The target is a carrier domain-containing protein from Actinomycetes.

Target sequence: MTTGSSGTTAAGPELTAAVEKIWRDVLQVAEGEDDATFFELNGESISANRLTSRIEAEFGVRIEVGDLFEEDPDAAGLARMVADRLGDPSRV

Starting nanobody, numbered sequentially along its chain: QLQLVESGGGLVQAGGSMRLSCAASRNVRNAVMGWHRQAPGKQRELVAKILLDFTLYADSVKGRFTISRDNTKNTVYLQMNSLKVEDTAVYYCAANESATGTFYWGQGTQVTVSS

Folding the sequences together gives this model.
């Protein structure tokens, strides 16, 4: 069993691509902005709610809006946040 | 609605191998699919889960069990190697299609490991 306290959960290429698609759709990412973070892409409460709602609907994991603001991830970072929550054994 | 049907269970000697299958009644590509088990007198526990290329295993089965899926057949598998008597349980297929915690469960298939 993998837990968030014992290690890093890597998001594989398929999961990462799925999260990146949602990321680009919600934040309207322009070509050449691959490394931009949520706030660098002018993320705010409306887009945060869209992201977390889409993530929950697609992957069955809950990411709080506050977590997004605190982490300020890029797309790959969001994919890692998703993988971490998928690894939480308390979610059946 | 989603129906899940397990197959492949039975009796096996310790050290042996067995593969369980779970056929889903429709496409479940983006669902978290998993295997749980319940031994007599114990609570149901997670064995393994899969979403896309992400997999997770209970510590008690790591290195011995492998979860996989074939999206063209809407089927999830559990390959169980190096079986132990402690693996004896009813094994259930599960699917979670939303963050609201909507779960679908199969009927279960008995796996019995004899010494």
């Amino acid at each position: 069993m993998t837990t968030g306290s014992s290690g890093t959960t890597a998001a594989g290429p398929e999961l990462t691509a799925a999260v990146e698609k949602i990321w680009r759709d919600v934040l309207q990412v322009a070509e050449g902005e691959d490394d931009a973070t949520f706030f660098e892409l002018n993320g705010e409460s409306i887009s945060a709610n869209r992201l977390t709602s889409r993530i929950e609907a697609e992957f069955g994991v809950r990411i709080e809006v506050g977590d997004l603001f605190e982490e300020d991830p890029d797309a790959a970072g969001l994919a890692r946040m998703v993988a971490d929550r998928l690894g939480d054994p308390s979610r059946v | 609605q989603l129906q899940l049907v397990e197959s492949g269970g039975g009796l096996v000697q310790a050290g042996g191998s067995m593969r369980l299958s779970c056929a889903a009644s429709r496409n479940v590509r983006n669902a978290v699919m998993g295997w749980h088990r319940q031994a007599p007198g114990k609570q149901r526990e997670l064995v393994a889960k899969i979403l896309l290329d992400f997999t997770l295993y209970a510590d008690s089965v790591k290195g011995r069990f492998t979860i996989s899926r074939d999206n063209t057949k809407n089927t999830v598998y559990l390959q169980m190697n190096s079986l132990k008597v402690e693996d004896t349980a009813v094994y259930y297929c599960a699917a979670n299609e939303s963050a609201t915690g909507t779960f679908y469960w199969g009927q279960g298939t008995q796996v019995t490991v004899s010494s």

All structures and binding effects here are computed predictions, not measurements.

## Mutant 1

Binder Leu52 touches target Glu14 and Leu15; binder Phe103 and, faintly, Asn96 touch target Val92. Does changing leucine 52 to phenylalanine, asparagine 96 to tryptophan and phenylalanine 103 to tryptophan strengthen binding?

Result: Yes, predicted binding is far stronger, and this becomes the baseline for further mutations. In a shifted pose, Phe52 adds target Ala18 and Phe59, while Trp96 meets target Phe59 and Gly60 and hydrogen-bonds to the Glu56 and Ala57 backbone. Binder Val32 gains a backbone hydrogen bond with target Phe59. Better burial of Phe59 may help, though no mutation is isolated.

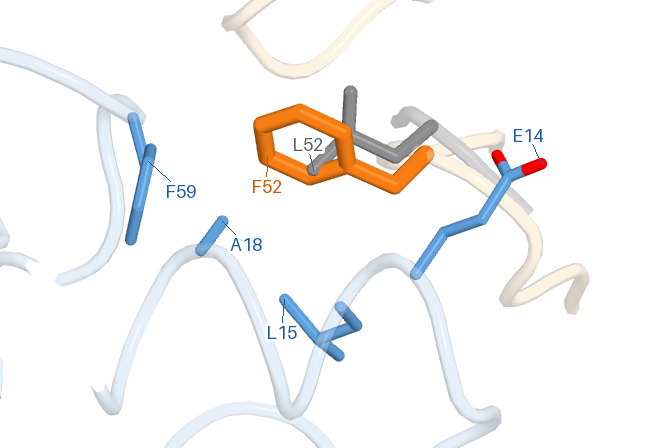
Leucine 52 to phenylalanine (old side chain gray, new orange) beside target Glu14, Leu15, Ala18 and Phe59 (blue). These views use one predicted model apiece and draw its polar contacts as dashes; the text follows the consensus of the predictions, so the two can differ.

## Mutant 2

Binder Val32 contacts target Phe59 and Leu86, Phe54 contacts target Leu15, Ala83 and Leu86, and Leu56 contacts target Met1, Thr3 and Gly87. Does changing valine 32 to leucine, phenylalanine 54 to tyrosine and leucine 56 to tyrosine impair binding?

Result: Yes, predicted binding is severely impaired, with no reliable pose to show why.

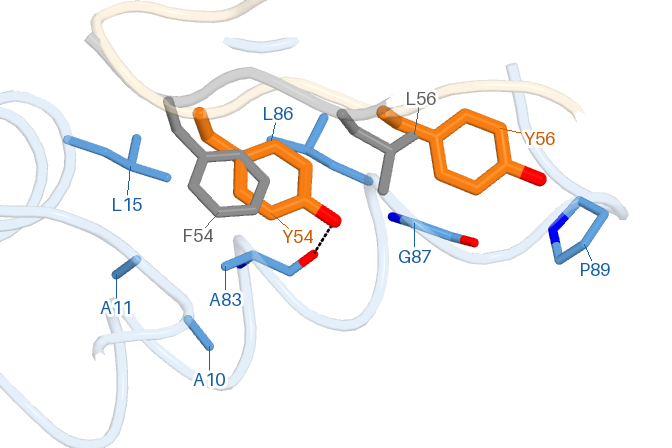
Phenylalanine 54 and leucine 56 to tyrosine, near target Leu15, Ala83, Leu86 and Gly87.

## Mutant 3

Binder Val32 and Phe54 both touch target Leu86. Is binding affected by changing just valine 32 to leucine and phenylalanine 54 to tyrosine?

Result: It seems so: predicted binding weakens sharply, again without a dependable pose, even with binder Leu56 retained.

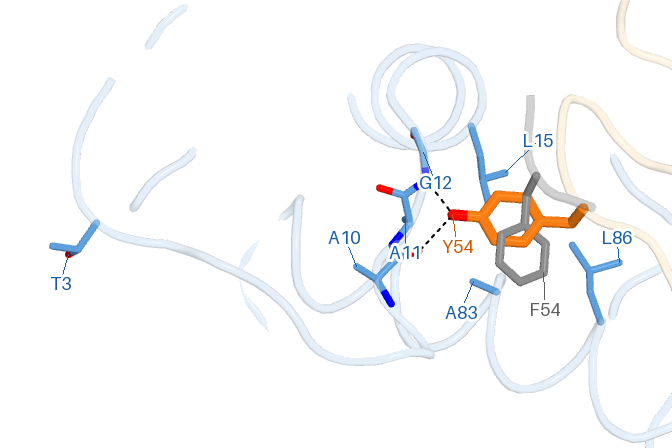
Phenylalanine 54 to tyrosine, near target Leu15, Ala83 and Leu86.

## Mutant 4

Binder Val32 pairs with target Phe59, and binder Asp53 hydrogen-bonds to the backbone of target Glu14 and Leu15. Does changing valine 32 to tyrosine and aspartate 53 to tyrosine strengthen binding?

Result: No, predicted binding gets much weaker, and no clear pose emerges. Either ring could disrupt those backbone bonds.

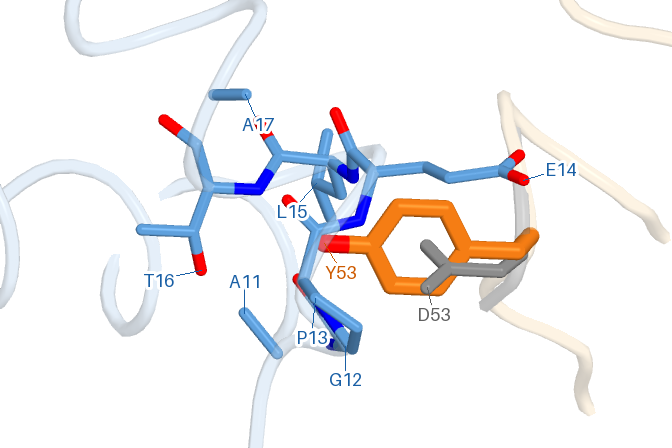
Aspartate 53 to tyrosine, overlaid on the baseline pose near target Gly12, Glu14 and Leu15.

## Mutant 5

Binder Leu56 rests against target Met1, Thr3 and Gly87. Does leucine 56 to tyrosine impair binding?

Result: No, predicted binding stays about the same, and the baseline stands. Tyr56 keeps only target Gly87, suggesting that contacts with the target's N-terminus matter little.

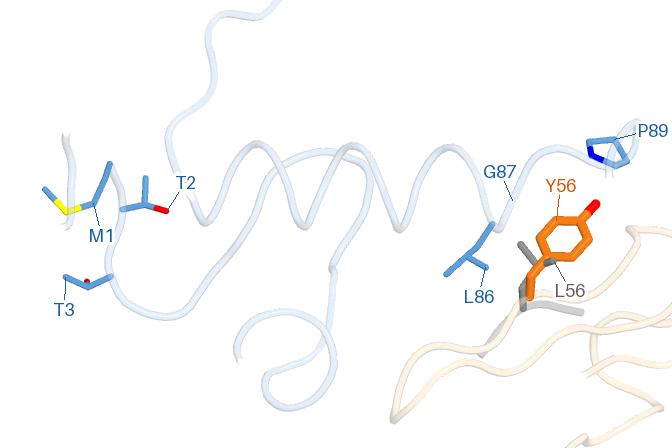
Leucine 56 to tyrosine, near target Met1, Thr3 and Gly87.

## Mutant 6

Binder Leu56 reaches target Gly87 and the N-terminus, while binder Ser98 touches target Glu58. Does changing leucine 56 to glycine and serine 98 to phenylalanine affect binding?

Result: It seems to: predicted binding weakens greatly, leaving the pose uncertain. Glycine may loosen the backbone, or phenylalanine may crowd the target.

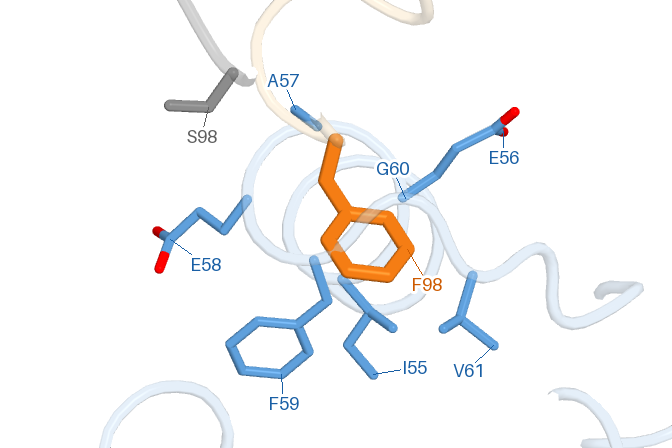
Serine 98 to phenylalanine, overlaid on the baseline pose near target Ala57, Glu58 and Phe59.

## Mutant 7

Binder Leu56 still touches target Met1, Thr3 and Gly87, and binder Ala94 grazes target Val92. Does changing leucine 56 to glutamine and alanine 94 to serine strengthen binding?

Result: Yes, predicted binding strengthens, and both mutations join the baseline. Gln56 hydrogen-bonds to the backbone of target Ala83 and touches Leu86, while Ser94 meets target Pro89. The glutamine amide may satisfy an exposed carbonyl near a helix end, although either mutation could be responsible.

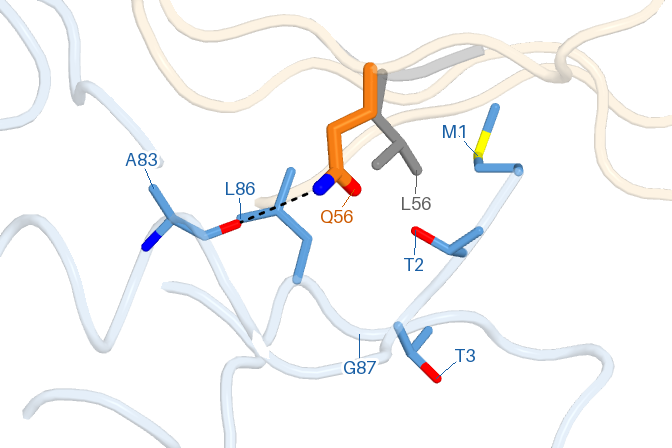
Leucine 56 to glutamine, near target Ala83, Leu86 and Gly87.

## Mutant 8

Binder Phe54 lies among target Thr9 through Ala11, Leu15, Ala83 and Leu86; Ser98 touches target Glu58, and Trp103 covers target Gly87 through Pro89. Does changing phenylalanine 54 to tyrosine, serine 98 to lysine and tryptophan 103 to asparagine impair binding?

Result: Yes, predicted binding suffers badly. Without a trustworthy pose, contacts cannot identify the cause.

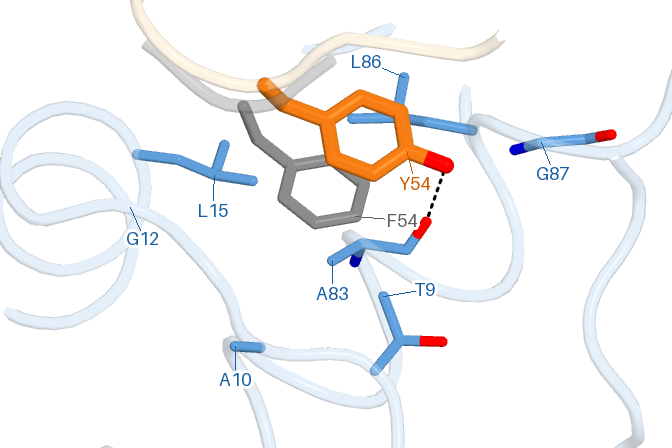
Phenylalanine 54 to tyrosine, near target Thr9, Leu15, Ala83 and Leu86.

## Mutant 9

Binder Val32 contacts target Phe59 and Leu86, and binder Phe54 occupies the pocket by target Leu15 and Ala83. Does changing valine 32 to alanine and phenylalanine 54 to tyrosine affect binding?

Result: It seems to: modelled binding is far weaker. Tyr54 gains a hydrogen bond to the target Ala83 backbone but loses Thr9 through Ala11. Ala32 only grazes the target, losing its backbone bond. These losses apparently outweigh the gain.

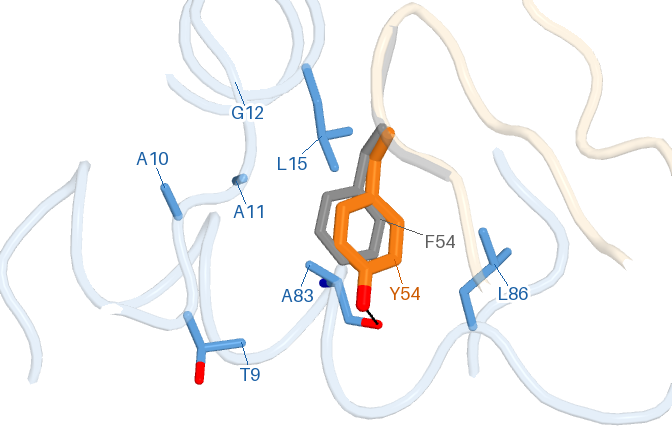
Phenylalanine 54 to tyrosine, near target Ala11, Leu15, Ala83 and Leu86.

## Mutant 10

Binder Phe54 has mostly nonpolar neighbors, including target Leu15, Ala83 and Leu86. Does phenylalanine 54 to tyrosine alone strengthen binding?

Result: No, predicted binding gets much weaker, with no convincing pose. The pocket probably accommodates a hydroxyl poorly, which could explain the earlier losses involving Tyr54.

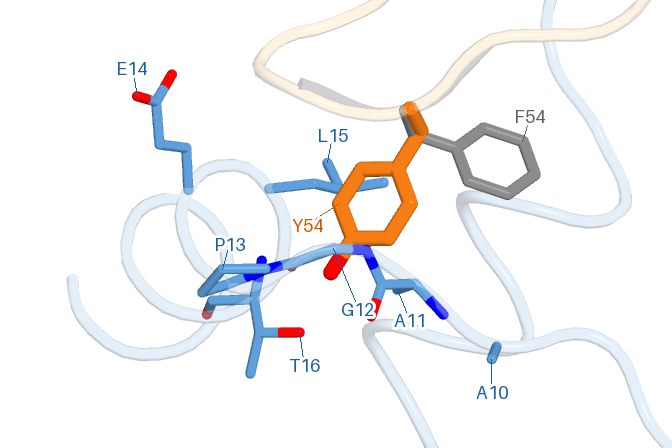
Phenylalanine 54 to tyrosine, overlaid on the baseline pose near target Ala10, Ala11 and Leu15.

## Mutant 11

Binder Leu51 nestles among target Leu15, Phe59 and Leu86. Does leucine 51 to tyrosine impair binding?

Result: Yes, predicted binding is heavily impaired, and the binder's placement is uncertain. Tyrosine is probably too large or polar for this hydrophobic cluster.

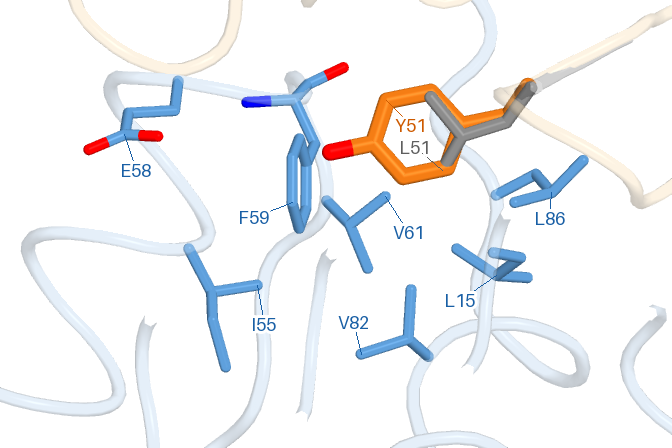
Leucine 51 to tyrosine, overlaid on the baseline pose near target Leu15, Phe59 and Leu86.

## Mutant 12

Binder Lys49 hydrogen-bonds to the backbone of target Leu86 and touches Asp88; binder Trp103 covers target Gly87 through Pro89. Does changing lysine 49 to histidine and tryptophan 103 to isoleucine affect binding?

Result: It seems to: predicted binding falls steeply, without a reliable pose. Histidine may lack lysine's reach, or isoleucine tryptophan's broad face.

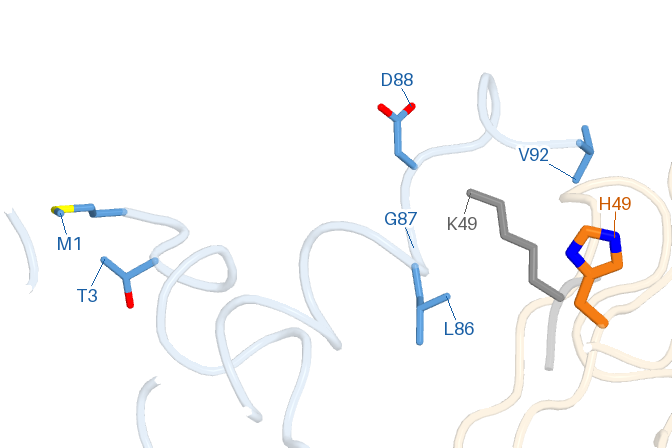
Lysine 49 to histidine, near target Leu86, Gly87 and Asp88.

## Mutant 13

Binder Phe54 fills the pocket by target Leu15, and binder Gln56 bonds to target Ala83. Does changing phenylalanine 54 to leucine and glutamine 56 to methionine strengthen binding?

Result: No, computed binding is far weaker. Leu54 keeps only target Ala83 and Leu86, Met56 lacks the hydrogen bond, and in the shifted pose binder Val32 loses its backbone bond. Poorer filling and lost bonds may both contribute.

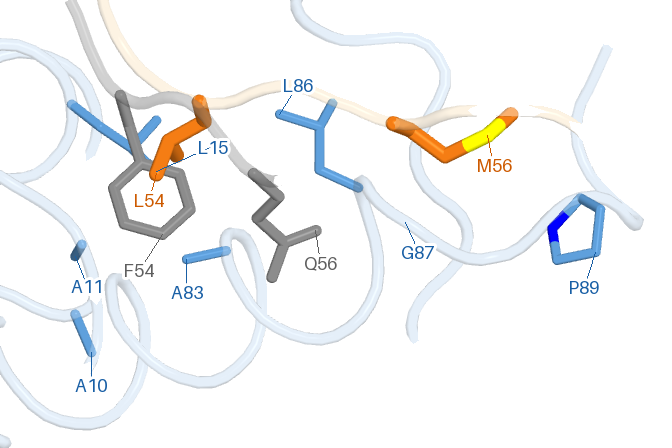
Phenylalanine 54 to leucine and glutamine 56 to methionine, near target Leu15, Ala83, Leu86 and Gly87.

## Mutant 14

Binder Gly101, in the CDR3 loop, makes no consistent target contact. Does glycine 101 to arginine impair binding?

Result: No, it improves predicted binding and enters the baseline. Arg101 reaches target Ala57, although binder Lys49 and Trp103 lose contact with target Asp88. The long side chain probably extends the interface, and its charge may suit nearby target Glu56 and Glu58, though no salt bridge appears.

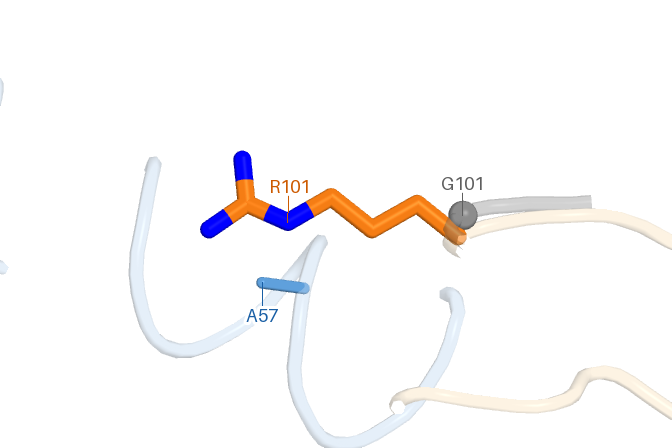
Glycine 101 to arginine, near target Ala57.

## Mutant 15

Binder Gln56 bonds to the target backbone at Ala83, as binder Trp96 does at Glu56 and Ala57. Does changing glutamine 56 to asparagine and tryptophan 96 to tyrosine affect binding?

Result: It seems to: predicted binding weakens drastically, with no settled pose. Either replacement may miss its backbone partner.

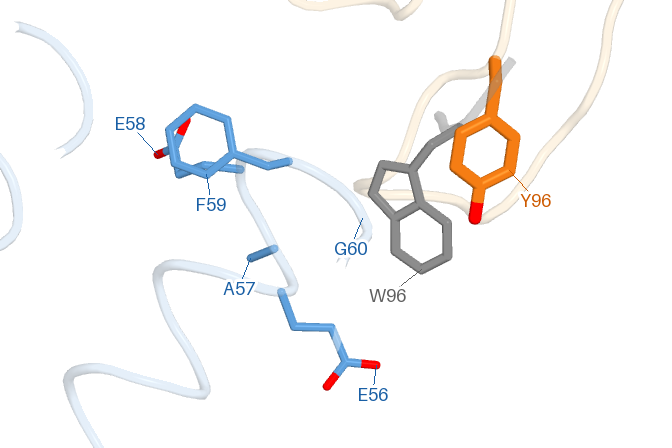
Tryptophan 96 to tyrosine, near target Glu56, Ala57, Phe59 and Gly60.

## Mutant 16

Binder Leu51 touches target Leu15, Phe59 and Leu86, Asp53 bonds to target Glu14 and Leu15, and Ser98 meets target Glu58. Does changing leucine 51 to isoleucine, aspartate 53 to serine and serine 98 to glutamine strengthen binding?

Result: No, predicted binding gets far weaker. No credible pose emerges, so the cause remains unresolved.

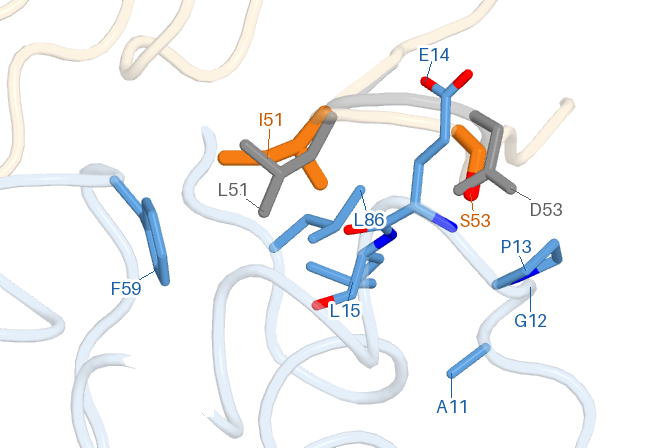
Aspartate 53 to serine and leucine 51 to isoleucine, overlaid on the baseline pose near target Glu14, Leu15 and Phe59.

## Mutant 17

Binder Phe54 contacts target Ala10, Ala11, Leu15, Ala83 and Leu86; binder Arg101 touches target Ala57. Does changing phenylalanine 54 to methionine and arginine 101 to alanine impair binding?

Result: Yes, modelled binding is greatly impaired. Met54 loses target Ala10 and Leu86, and Ala101 makes no lasting contact. Reduced packing at either position could be responsible.

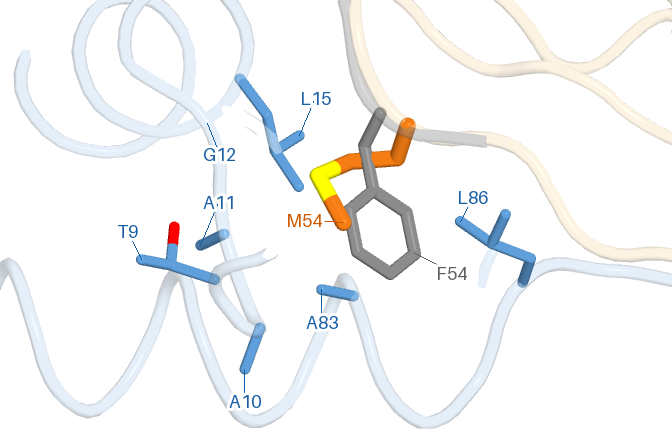
Phenylalanine 54 to methionine, near target Ala10, Ala11, Leu15, Ala83 and Leu86.

## Mutant 18

Binder Asp53 bonds to the backbone of target Glu14 and Leu15, despite sharing Glu14's negative charge. Does aspartate 53 to tyrosine affect binding?

Result: It seems to: predicted binding drops sharply, and the pose becomes uncertain. Aspartate probably caps the start of this target helix, a benefit that outweighs the repulsion.

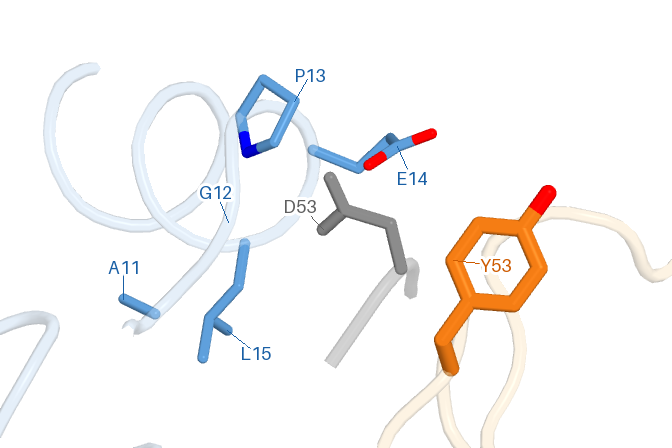
Aspartate 53 to tyrosine, near target Gly12, Glu14 and Leu15.

## Mutant 19

Binder Phe54 and Gln56 contact target Ala83 and Leu86, while binder Trp96 bonds to target Glu56 and Ala57. Does changing phenylalanine 54 to tyrosine, glutamine 56 to aspartate and tryptophan 96 to tyrosine strengthen binding?

Result: No, predicted binding is much weaker, with no dependable pose. Tyr54 alone could account for this.

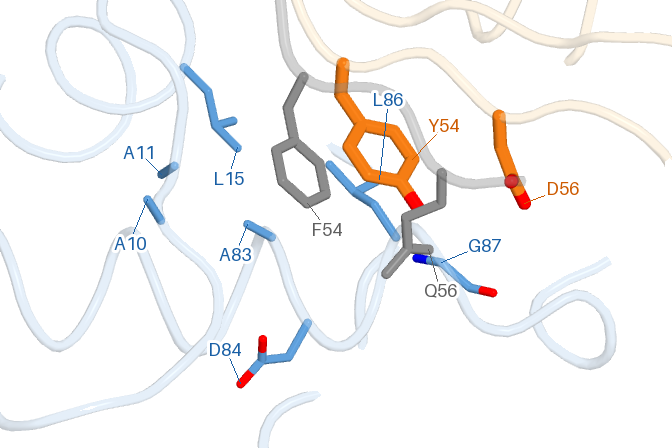
Phenylalanine 54 to tyrosine and glutamine 56 to aspartate, near target Leu15, Ala83 and Leu86.

## What the predictions favor

The best design is mutant 14, predicted to bind far better than the starting nanobody. It carries Phe52, Gln56, Ser94, Trp96, Arg101 and Trp103.

Final sequence: QLQLVESGGGLVQAGGSMRLSCAASRNVRNAVMGWHRQAPGKQRELVAKILFDFTQYADSVKGRFTISRDNTKNTVYLQMNSLKVEDTAVYYCSAWESATRTWYWGQGTQVTVSS

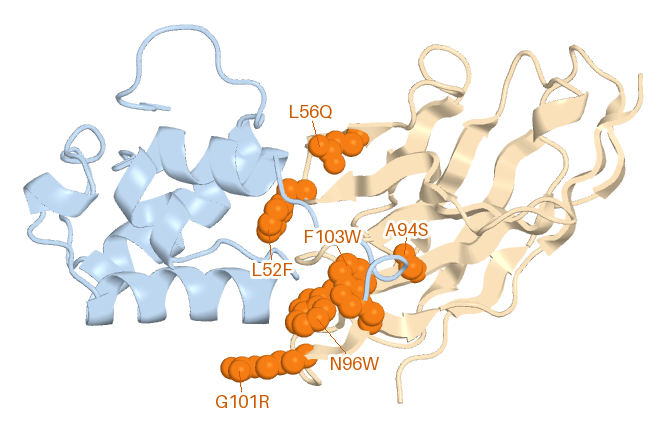
The final complex, with the target pale blue, the binder pale orange and side chains that differ from the start as orange spheres.

The predictions favor covering target Leu15, Phe59 and Leu86 with closely fitting hydrophobic side chains, supplied by binder Val32, Leu51, Phe52 and Phe54. Around this patch, they favor hydrogen bonds to the target backbone: an acceptor at binder Asp53 and long-reaching donors at Lys49, Gln56 and Trp96. At the edges, binder Arg101 adds contact with target Ala57, and binder Trp103 covers target Gly87 and Pro89. Single mutations support binder Leu51, Asp53, Phe54 and Arg101; the other preferences rest on combined changes.

The clearest thing to avoid is tyrosine at binder position 51, 53 or 54, although position 56 tolerates it. Replacing binder Val32 or shrinking Phe54, Trp96 or Trp103 also looks unfavorable in the predictions, but each is seen only alongside other mutations.